# Reading mutations in a minibinder against ribosomal protein uL10

The target is large ribosomal subunit protein uL10.

Target sequence: MPTPQKIEIVNELTQKFQNSSGIYFTRYSGMNVAQATELRKQFRESDVSYFVSKNTLTKIAANNAGFEDKLDELLSGQIGIAYVSGDPTAPARVIKNFEKENKNATLEVVGLVFEGEICSAEKYKELADLPSRDALLSMFVGALNQPMSKLVGTLSGAMSELSGVLTSLKENKS

Starting minibinder: SNWIRRFLRREFAKEAEIAAEKAVEVLREVIAKGMTDDARADARRRIRELIDRAQSRVLRKFLQ

Folding the sequences together gives this model.
Amino acid sequence: MPTPQKIEIVNELTQKFQNSSGIYFTRYSGMNVAQATELRKQFRESDVSYFVSKNTLTKIAANNAGFEDKLDELLSGQIGIAYVSGDPTAPARVIKNFEKENKNATLEVVGLVFEGEICSAEKYKELADLPSRDALLSMFVGALNQPMSKLVGTLSGAMSELSGVLTSLKENKS
Amino acid sequence: SNWIRRFLRREFAKEAEIAAEKAVEVLREVIAKGMTDDARADARRRIRELIDRAQSRVLRKFLQ
């Protein structure tokens, strides 16, 4: 029998699940206040939202967002939720760095949702090793050179406009 | 780390072939419309979406 407060929490969580680029479910134990404060600081510095919610509310929100009960087995113990709407690899880097600096704390990734799809939680370590967002963009832009050169013979103006778009993307997200 | 970069380079090359064909089609439309500011802005948005979707597909494949 949900209270108005619980209904609001579930609705907020549901929106976050629907609008996120990445969601990391972490299980923590043995973490002291200083370590928890530092973890929250590192998440905040990377534009990652980190919060704790009751597992029952999280399960309801996951069901509302279309994941049904696929996350239910993962949501046991003390679960912290890291979510991001921007760079979906940022939380992985924060978690990996935190574990390296705090070997006595237990922080385990038990669930990973990448752009709406449930992924193996083990993959977070590999996500943390991916090149930065700017480096990934540069790799893709570089990969476009050959196919665009083959096609530009029929569209002389297209090369100039594409170059402008790629430069704009490197400088901002417009 | 070397295997990650080789994977990314290979998969982005595949996606770049597809994206280049679609981007040329988008830019052909801008040229047909006379390269107006509105047409150019729309093309930039559509090409950004192509790039974003290609990156997402590569990362999803990496996570599979």

Nothing here comes from a measurement; every structure and outcome is a prediction.

## E17→V, R48→V and F62→N

With the starting binder as the template, what do E17→V, R48→V and F62→N do together? Predicted binding is reduced, and the template stays.

In the template, binder R48 lies against target L169, binder F62 covers target E126 and L130, and binder E17 only grazes target P147 and K150. The variant cannot be placed reliably. Replacing an aromatic ring with a small polar amide may cost hydrophobic contact, but any of the mutations could contribute.

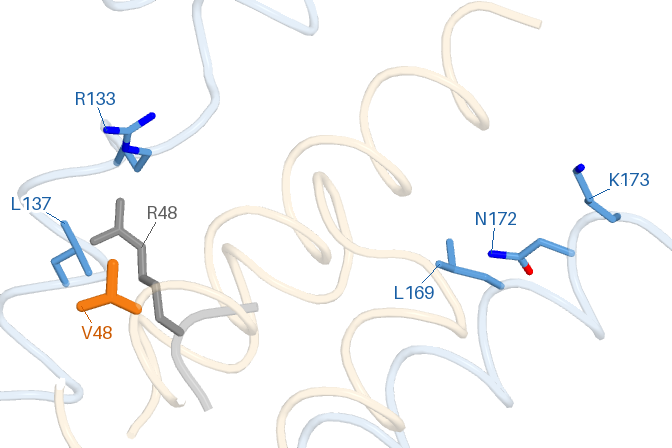
Binder R48→V, with the old side chain gray, the new one orange, and target residues including R133, L137 and L169 blue. Each close-up shows one of several predicted models, with close polar atoms joined by dashes; the text counts only contacts that most of the models share.

## R28→L

How does R28→L, in the binder's first helix, fare? The calculation disfavors it, so it is dropped.

Binder R28 rests on target L155. Leucine might seem a natural partner for another leucine, yet no dependable pose emerges. Arginine's longer reach or its charge may matter, though the contacts do not settle this.

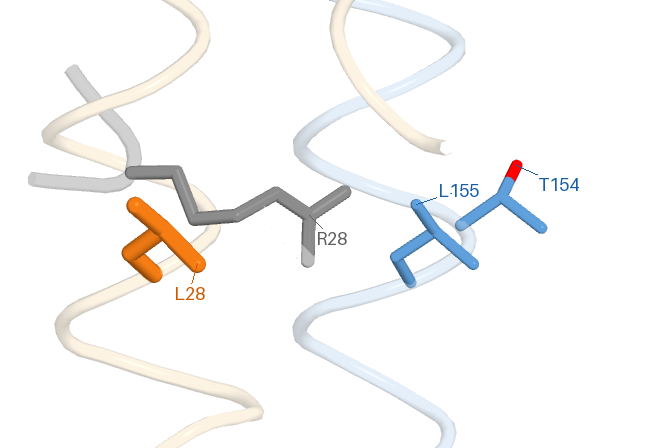
Binder R28→L beside target T154 and L155.

## R5→V

What follows from R5→V, near the binder's N-terminus? Predicted binding is essentially unchanged, and the template keeps R5.

The arginine only brushes target P131 and M139, and valine retains a glancing touch on M139. A side chain so loosely engaged probably has little to lose.

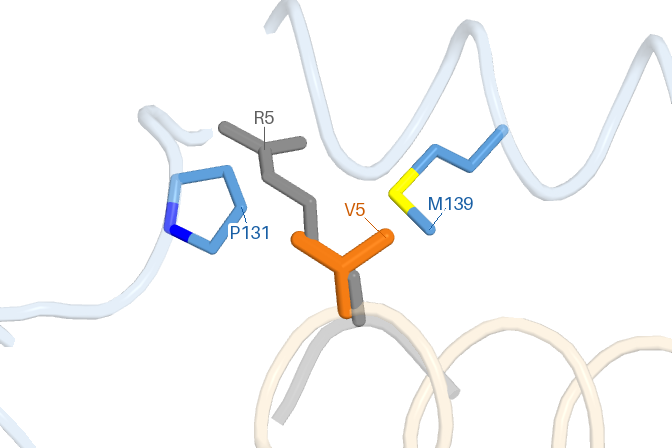
Binder R5→V near target P131 and M139.

## F62→Y

Does the hydroxyl added by F62→Y make a difference? Predicted binding is greatly improved, and this variant becomes the template.

Near the end of the second helix, the ring still covers target E126 and L130, and tyrosine adds a hydrogen bond to the E126 backbone. Elsewhere, binder E15 meets target F140, binder I51 meets target L144, and binder Q55 hydrogen-bonds to the backbone of target L136, while binder L63 loses its packing against target K123. The benefit in this template may reflect that wider resettling as well as the new bond.

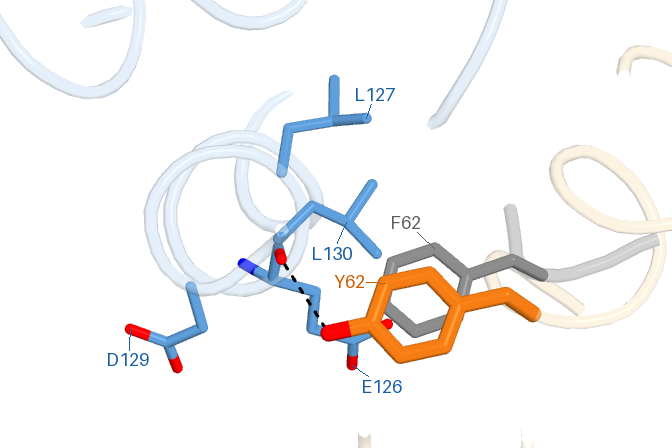
Binder F62→Y among target E126, L127, D129 and L130.

## R5→K, L27→D and A54→L

What happens when R5→K, L27→D and A54→L arrive together? They are predicted to impair binding severely, and none is kept.

Binder L27 sits against target A158 and E161, binder A54 against target F140, and binder R5 hardly reaches target M139. No reliable complex is found for the variant. Aspartate would bring a negative charge close to target E161, and leucine could crowd target F140, but neither explanation is tested separately.

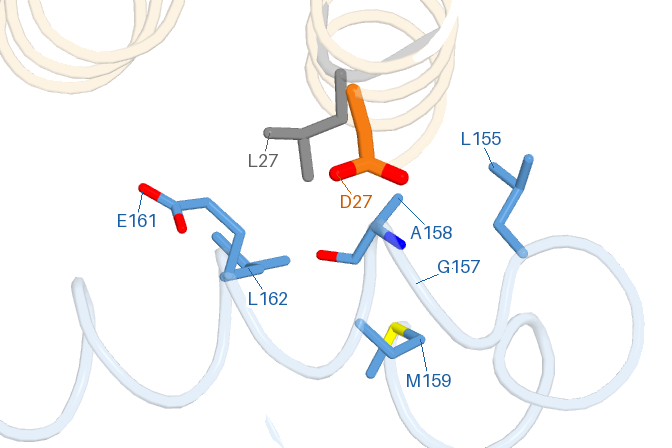
Binder L27→D, laid onto the template's pose, near target A158, E161 and L162.

## V24→A, L50→I and Y62→F

How does the calculation treat V24→A, L50→I and Y62→F? It strongly disfavors the set, leaving the template as it is.

Binder V24 spans target M148, L151 and L155, whereas alanine reaches only L151. Binder F62 keeps the ring contacts but lacks tyrosine's hydrogen bond, and position 50 has no lasting contact either way. Among other shifts, binder E15 leaves target F140 and binder I51 leaves target L144. Thinner packing and the missing bond may both contribute.

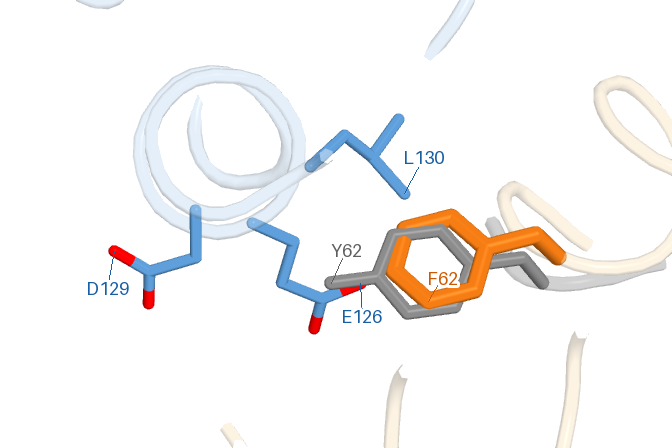
Binder Y62→F next to target E126, D129 and L130.

## L63→A

What is the effect of shortening a side chain with L63→A? Predicted binding is sharply reduced, so the template retains leucine.

Binder L63 nestles against target F114 and L127 and makes a backbone hydrogen bond to target K123. With alanine, the binder's placement becomes uncertain. This particular template seems to rely on leucine's hydrophobic bulk to hold the end of its second helix.

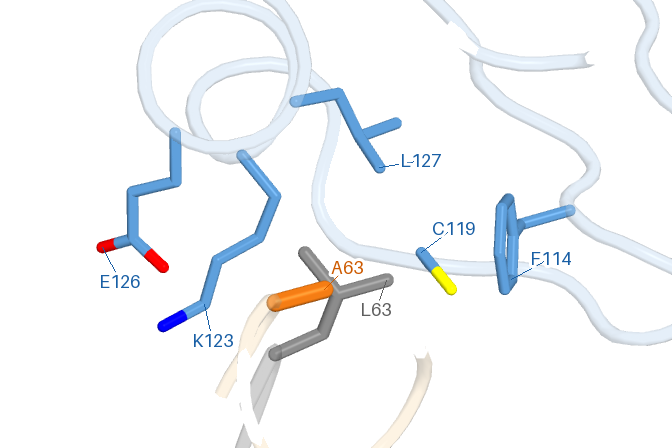
Binder L63→A, overlaid on the template's pose, with target F114, K123 and L127.

## A16→T

How does the first helix respond to A16→T? The mutation is predicted to impair binding greatly and is set aside.

The methyl group of binder A16 fits among target F140, A143 and L144. Threonine is larger, carries a hydroxyl that needs a partner, and suits helices less well. Crowding in a snug nonpolar site is a reasonable inference, although the variant gives no trustworthy pose to inspect.

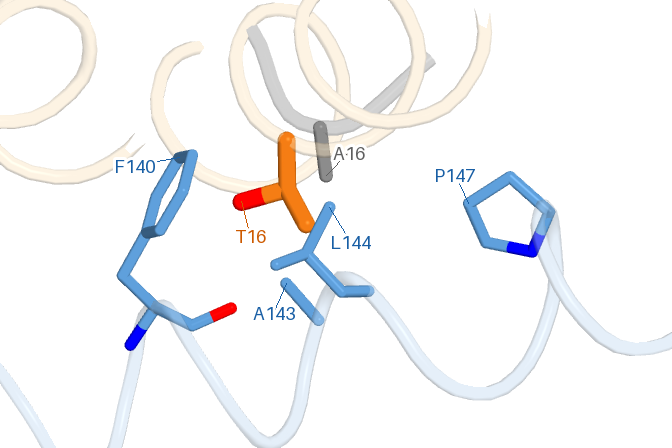
Binder A16→T, placed on the template's pose, among target F140, A143, L144 and P147.

## A23→I, Y62→F and L63→A

What comes of combining A23→I, Y62→F and L63→A? Predicted binding is improved, and all three mutations enter the template.

Binder A23 has no stable contact, but isoleucine reaches target L144 and M148. Binder F62 gives up the bond to target E126, lies against target E126, L127 and L130, and makes a backbone hydrogen bond to target K123. Binder A63 still touches target F114.

The new hydrophobic contact may offset what is lost at the helix end, though A23→I is never tested alone. L63→A is strongly disfavored by itself yet tolerated here, so a mutation's effect depends on its company.

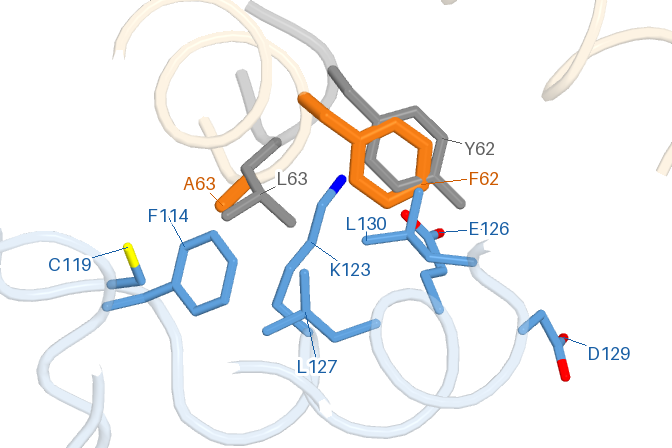
Binder Y62→F and L63→A with target F114, K123, E126, L127 and L130.

## I51→F

Does a larger side chain, I51→F, change the picture? Predicted binding is reduced, and isoleucine stays.

Binder I51 touches target F140, and phenylalanine extends this to target R133, L136 and L137. Other contacts appear too, but binder I4 leaves target D129, binder I31 leaves target A158, and binder Q55 loses its bond to target L136. The ring may gain local contact at the expense of the overall fit.

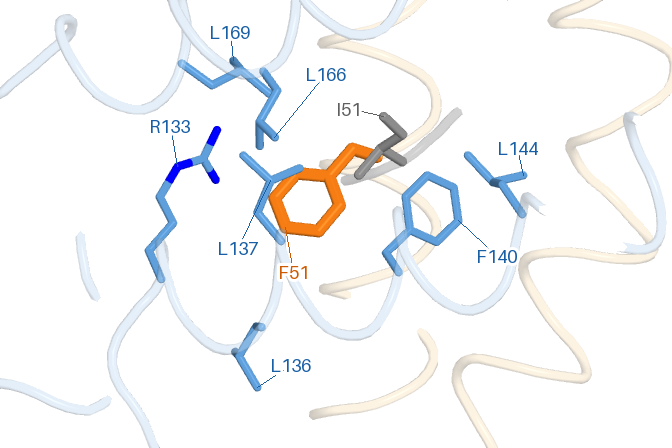
Binder I51→F facing target R133, L136, L137 and F140.

## I31→M

What does the more flexible side chain of I31→M bring? Predicted binding stays about level, and the mutation is not adopted.

Both isoleucine and methionine rest on target A158. One nonpolar residue appears simply to stand in for the other, with no new partner reached.

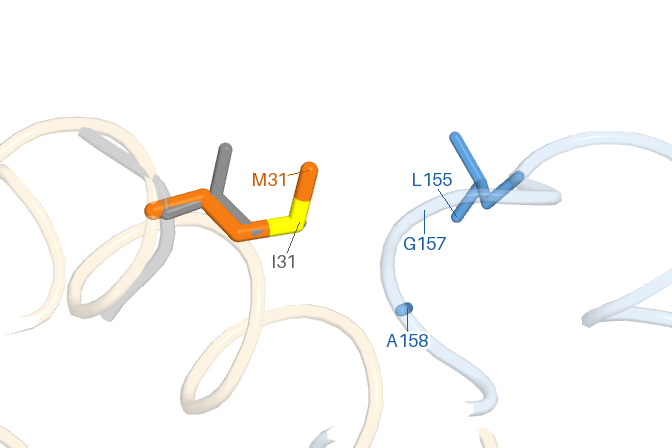
Binder I31→M near target L155, G157 and A158.

## I31→V

And what about trimming the same position with I31→V? The calculation shows no real preference, so I31 remains.

Valine no longer holds a steady contact with target A158. Together with the methionine result, this suggests that the contact contributes little.

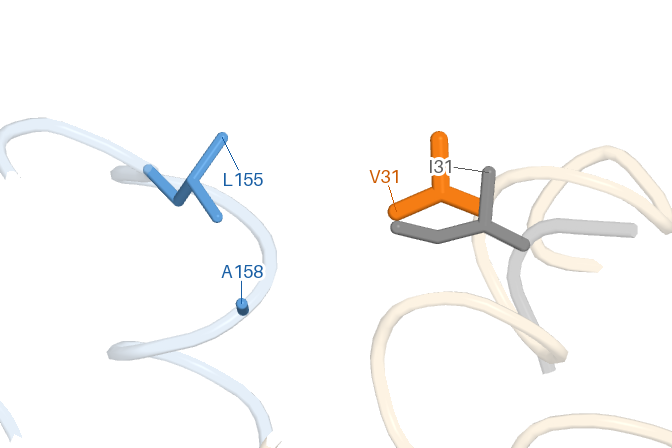
Binder I31→V beside target L155 and A158.

## A63→R

How does A63→R play out at the end of the second helix? It is strongly disfavored by the calculation and is discarded.

Binder A63 touches target F114, while the arginine variant has no well-defined placement. A long, charged side chain probably fits poorly in this largely nonpolar patch, and nearby target K123 could repel it.

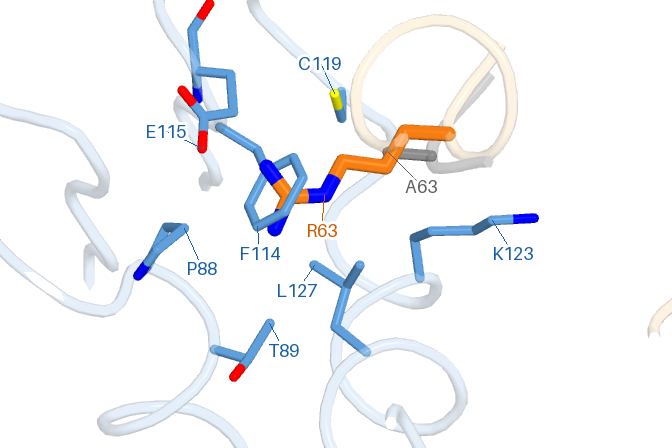
Binder A63→R, superimposed on the template's pose, near target F114, C119, K123 and L127.

## S56→Y

What happens when S56→Y exchanges one hydroxyl-bearing residue for another? It is predicted to impair binding, and serine is retained.

Binder S56 hydrogen-bonds to target E115. Tyrosine leans against that glutamate without making the bond, presumably because its hydroxyl sits much farther from the backbone. A new contact between binder E21 and target L151 apparently does not compensate.

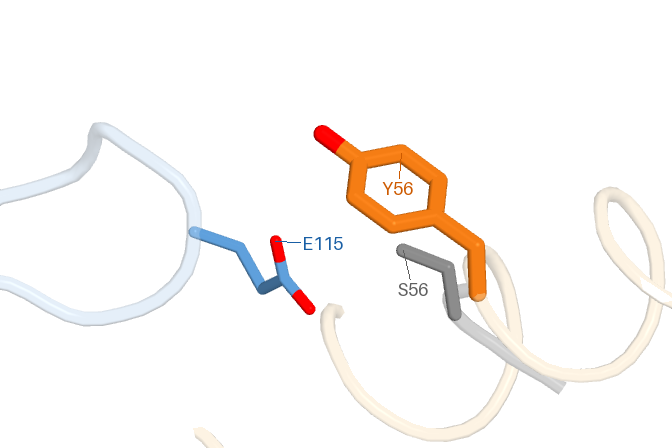
Binder S56→Y alongside target E115.

## L27→F

Where does L27→F leave the design? Predicted binding is practically unchanged, and the template keeps leucine.

Binder L27 contacts target A158 and E161, whereas phenylalanine settles on target L162. Binder R48 also loses touch with target L169. The ring seems to trade contacts without a net gain.

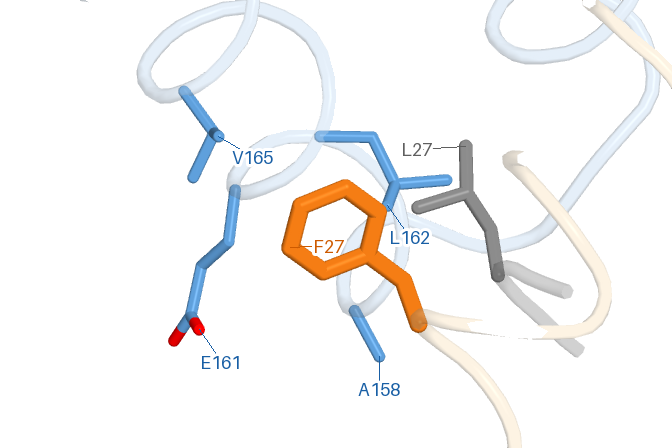
Binder L27→F among target A158, E161, L162 and V165.

## F12→L, V24→M and F62→Y

What is the joint effect of F12→L, V24→M and F62→Y? Predicted binding is greatly reduced, and the template stands.

Leucine at binder position 12 keeps target M139 and F140 but loses L136. Methionine at 24 keeps target M148 and L151 but loses L155. Tyrosine at 62 regains its bond to the backbone of target E126, though it no longer packs against that residue. Lost packing is a plausible cause, but it cannot be assigned to one mutation, and the tyrosine bond evidently guarantees no benefit.

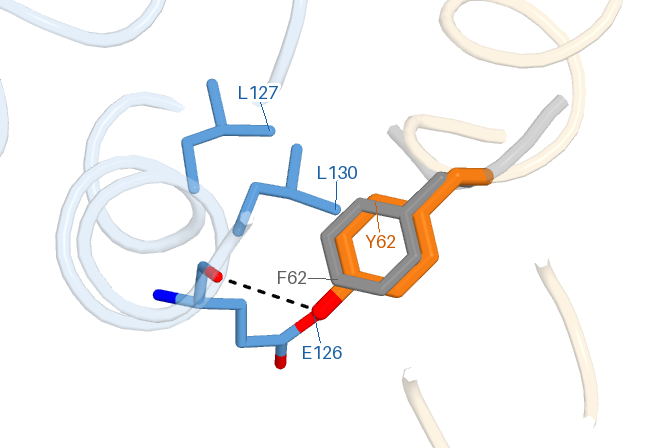
Binder F62→Y against target E126, L127 and L130.

## F62→R

How does a positive charge near target E126 fare, as binder F62→R introduces? The calculation disfavors it heavily, so phenylalanine stays.

The ring covers target L127 and L130 as well as E126. Arginine could in principle pair with the glutamate, but no credible pose results. Since the variant containing asparagine here is also disfavored, the site probably prefers an aromatic surface.

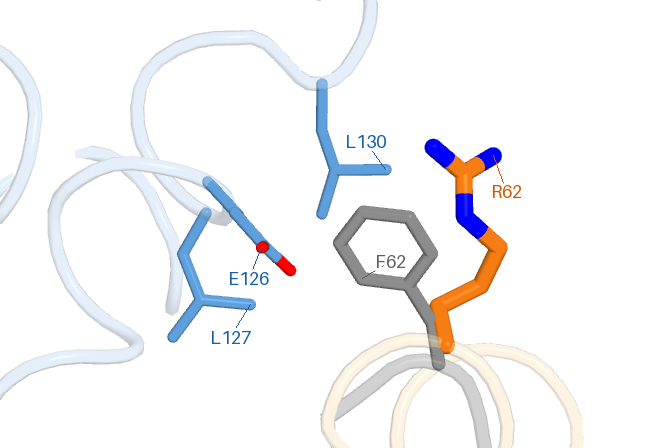
Binder F62→R, laid onto the template's pose, beside target E126, L127 and L130.

## Q55→I

What results when Q55→I replaces a polar side chain with a nonpolar one? Predicted binding is improved, and the variant becomes the template.

Binder Q55 touches target F140 and hydrogen-bonds to the backbone of target L136. Isoleucine gives up that bond but fits against target R133, L136, L137 and F140, a mostly hydrophobic surface that likely suits it better. Salt bridges also form from binder E17 to target K150 and from binder D52 to target R133, and binder A19 meets target F140.

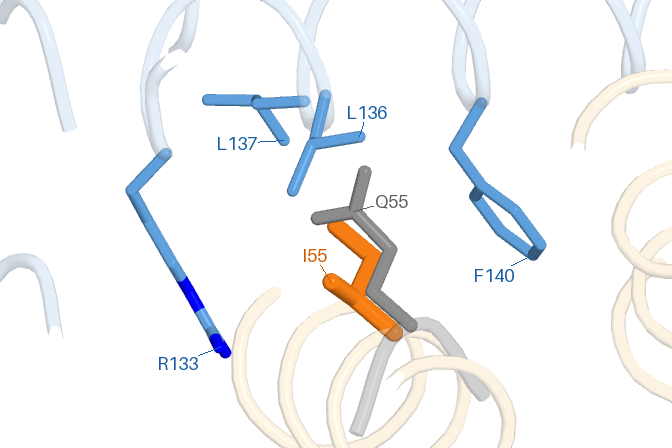
Binder Q55→I facing target R133, L136, L137 and F140.

## R5→E

Does reversing a charge with R5→E matter? Predicted binding is about the same, and the mutation is not carried forward.

Neither side chain has a lasting contact with the target. As with valine earlier, binder position 5 appears too peripheral to have much influence.

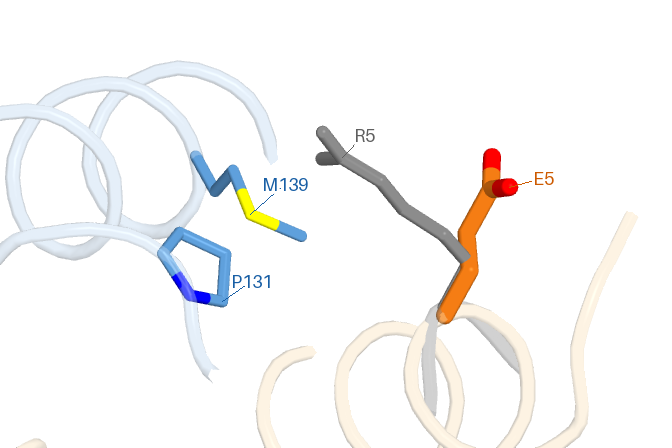
Binder R5→E near target P131 and M139.

## The design with A23→I, Q55→I and L63→A

The best design overall carries A23→I, Q55→I and L63→A, with position 62 back at phenylalanine. Its predicted binding is greatly improved over the start, and its interface is modelled with confidence.

Final sequence: SNWIRRFLRREFAKEAEIAAEKIVEVLREVIAKGMTDDARADARRRIRELIDRAISRVLRKFAQ

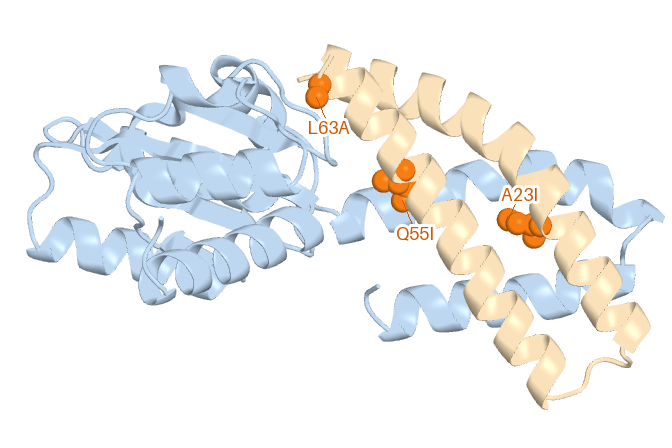
The final complex, with the target pale blue, the binder pale orange, and side chains that differ from the start as orange spheres.

## What uL10 wants from a binder

The predictions favor a continuous hydrophobic face across both binder helices. Binder L8, F12, A16, I51, A54 and I55 cover the target surface around L136, M139 and F140, while binder A20, I23, V24 and L27 continue along target M148, L151 and A158. Alanine is preferred to threonine at 16, and isoleucine is favored at 51 and 55. Support for isoleucine at 23, phenylalanine at 12 and valine at 24 comes only from combined mutations.

At binder position 62, the calculation favors an aromatic ring against target L130, with the value of tyrosine's hydroxyl apparently depending on context. Position 63 suits a nonpolar residue against target F114, though alanine is tolerated only alongside other changes. Polar contacts border this face: binder S56 with target E115, and salt bridges from binder E17, R40, D52 and R60 to target K150, E161, R133 and E117, respectively.

Binder positions 5 and 31 tolerate the single mutations tried, and 27 accepts phenylalanine. The predictions argue against arginine at 62 or 63, bulky rings at 51 or 56, and leucine at 28. They favor nonpolar side chains sized to the space available, since extra bulk alone does not ensure better predicted binding.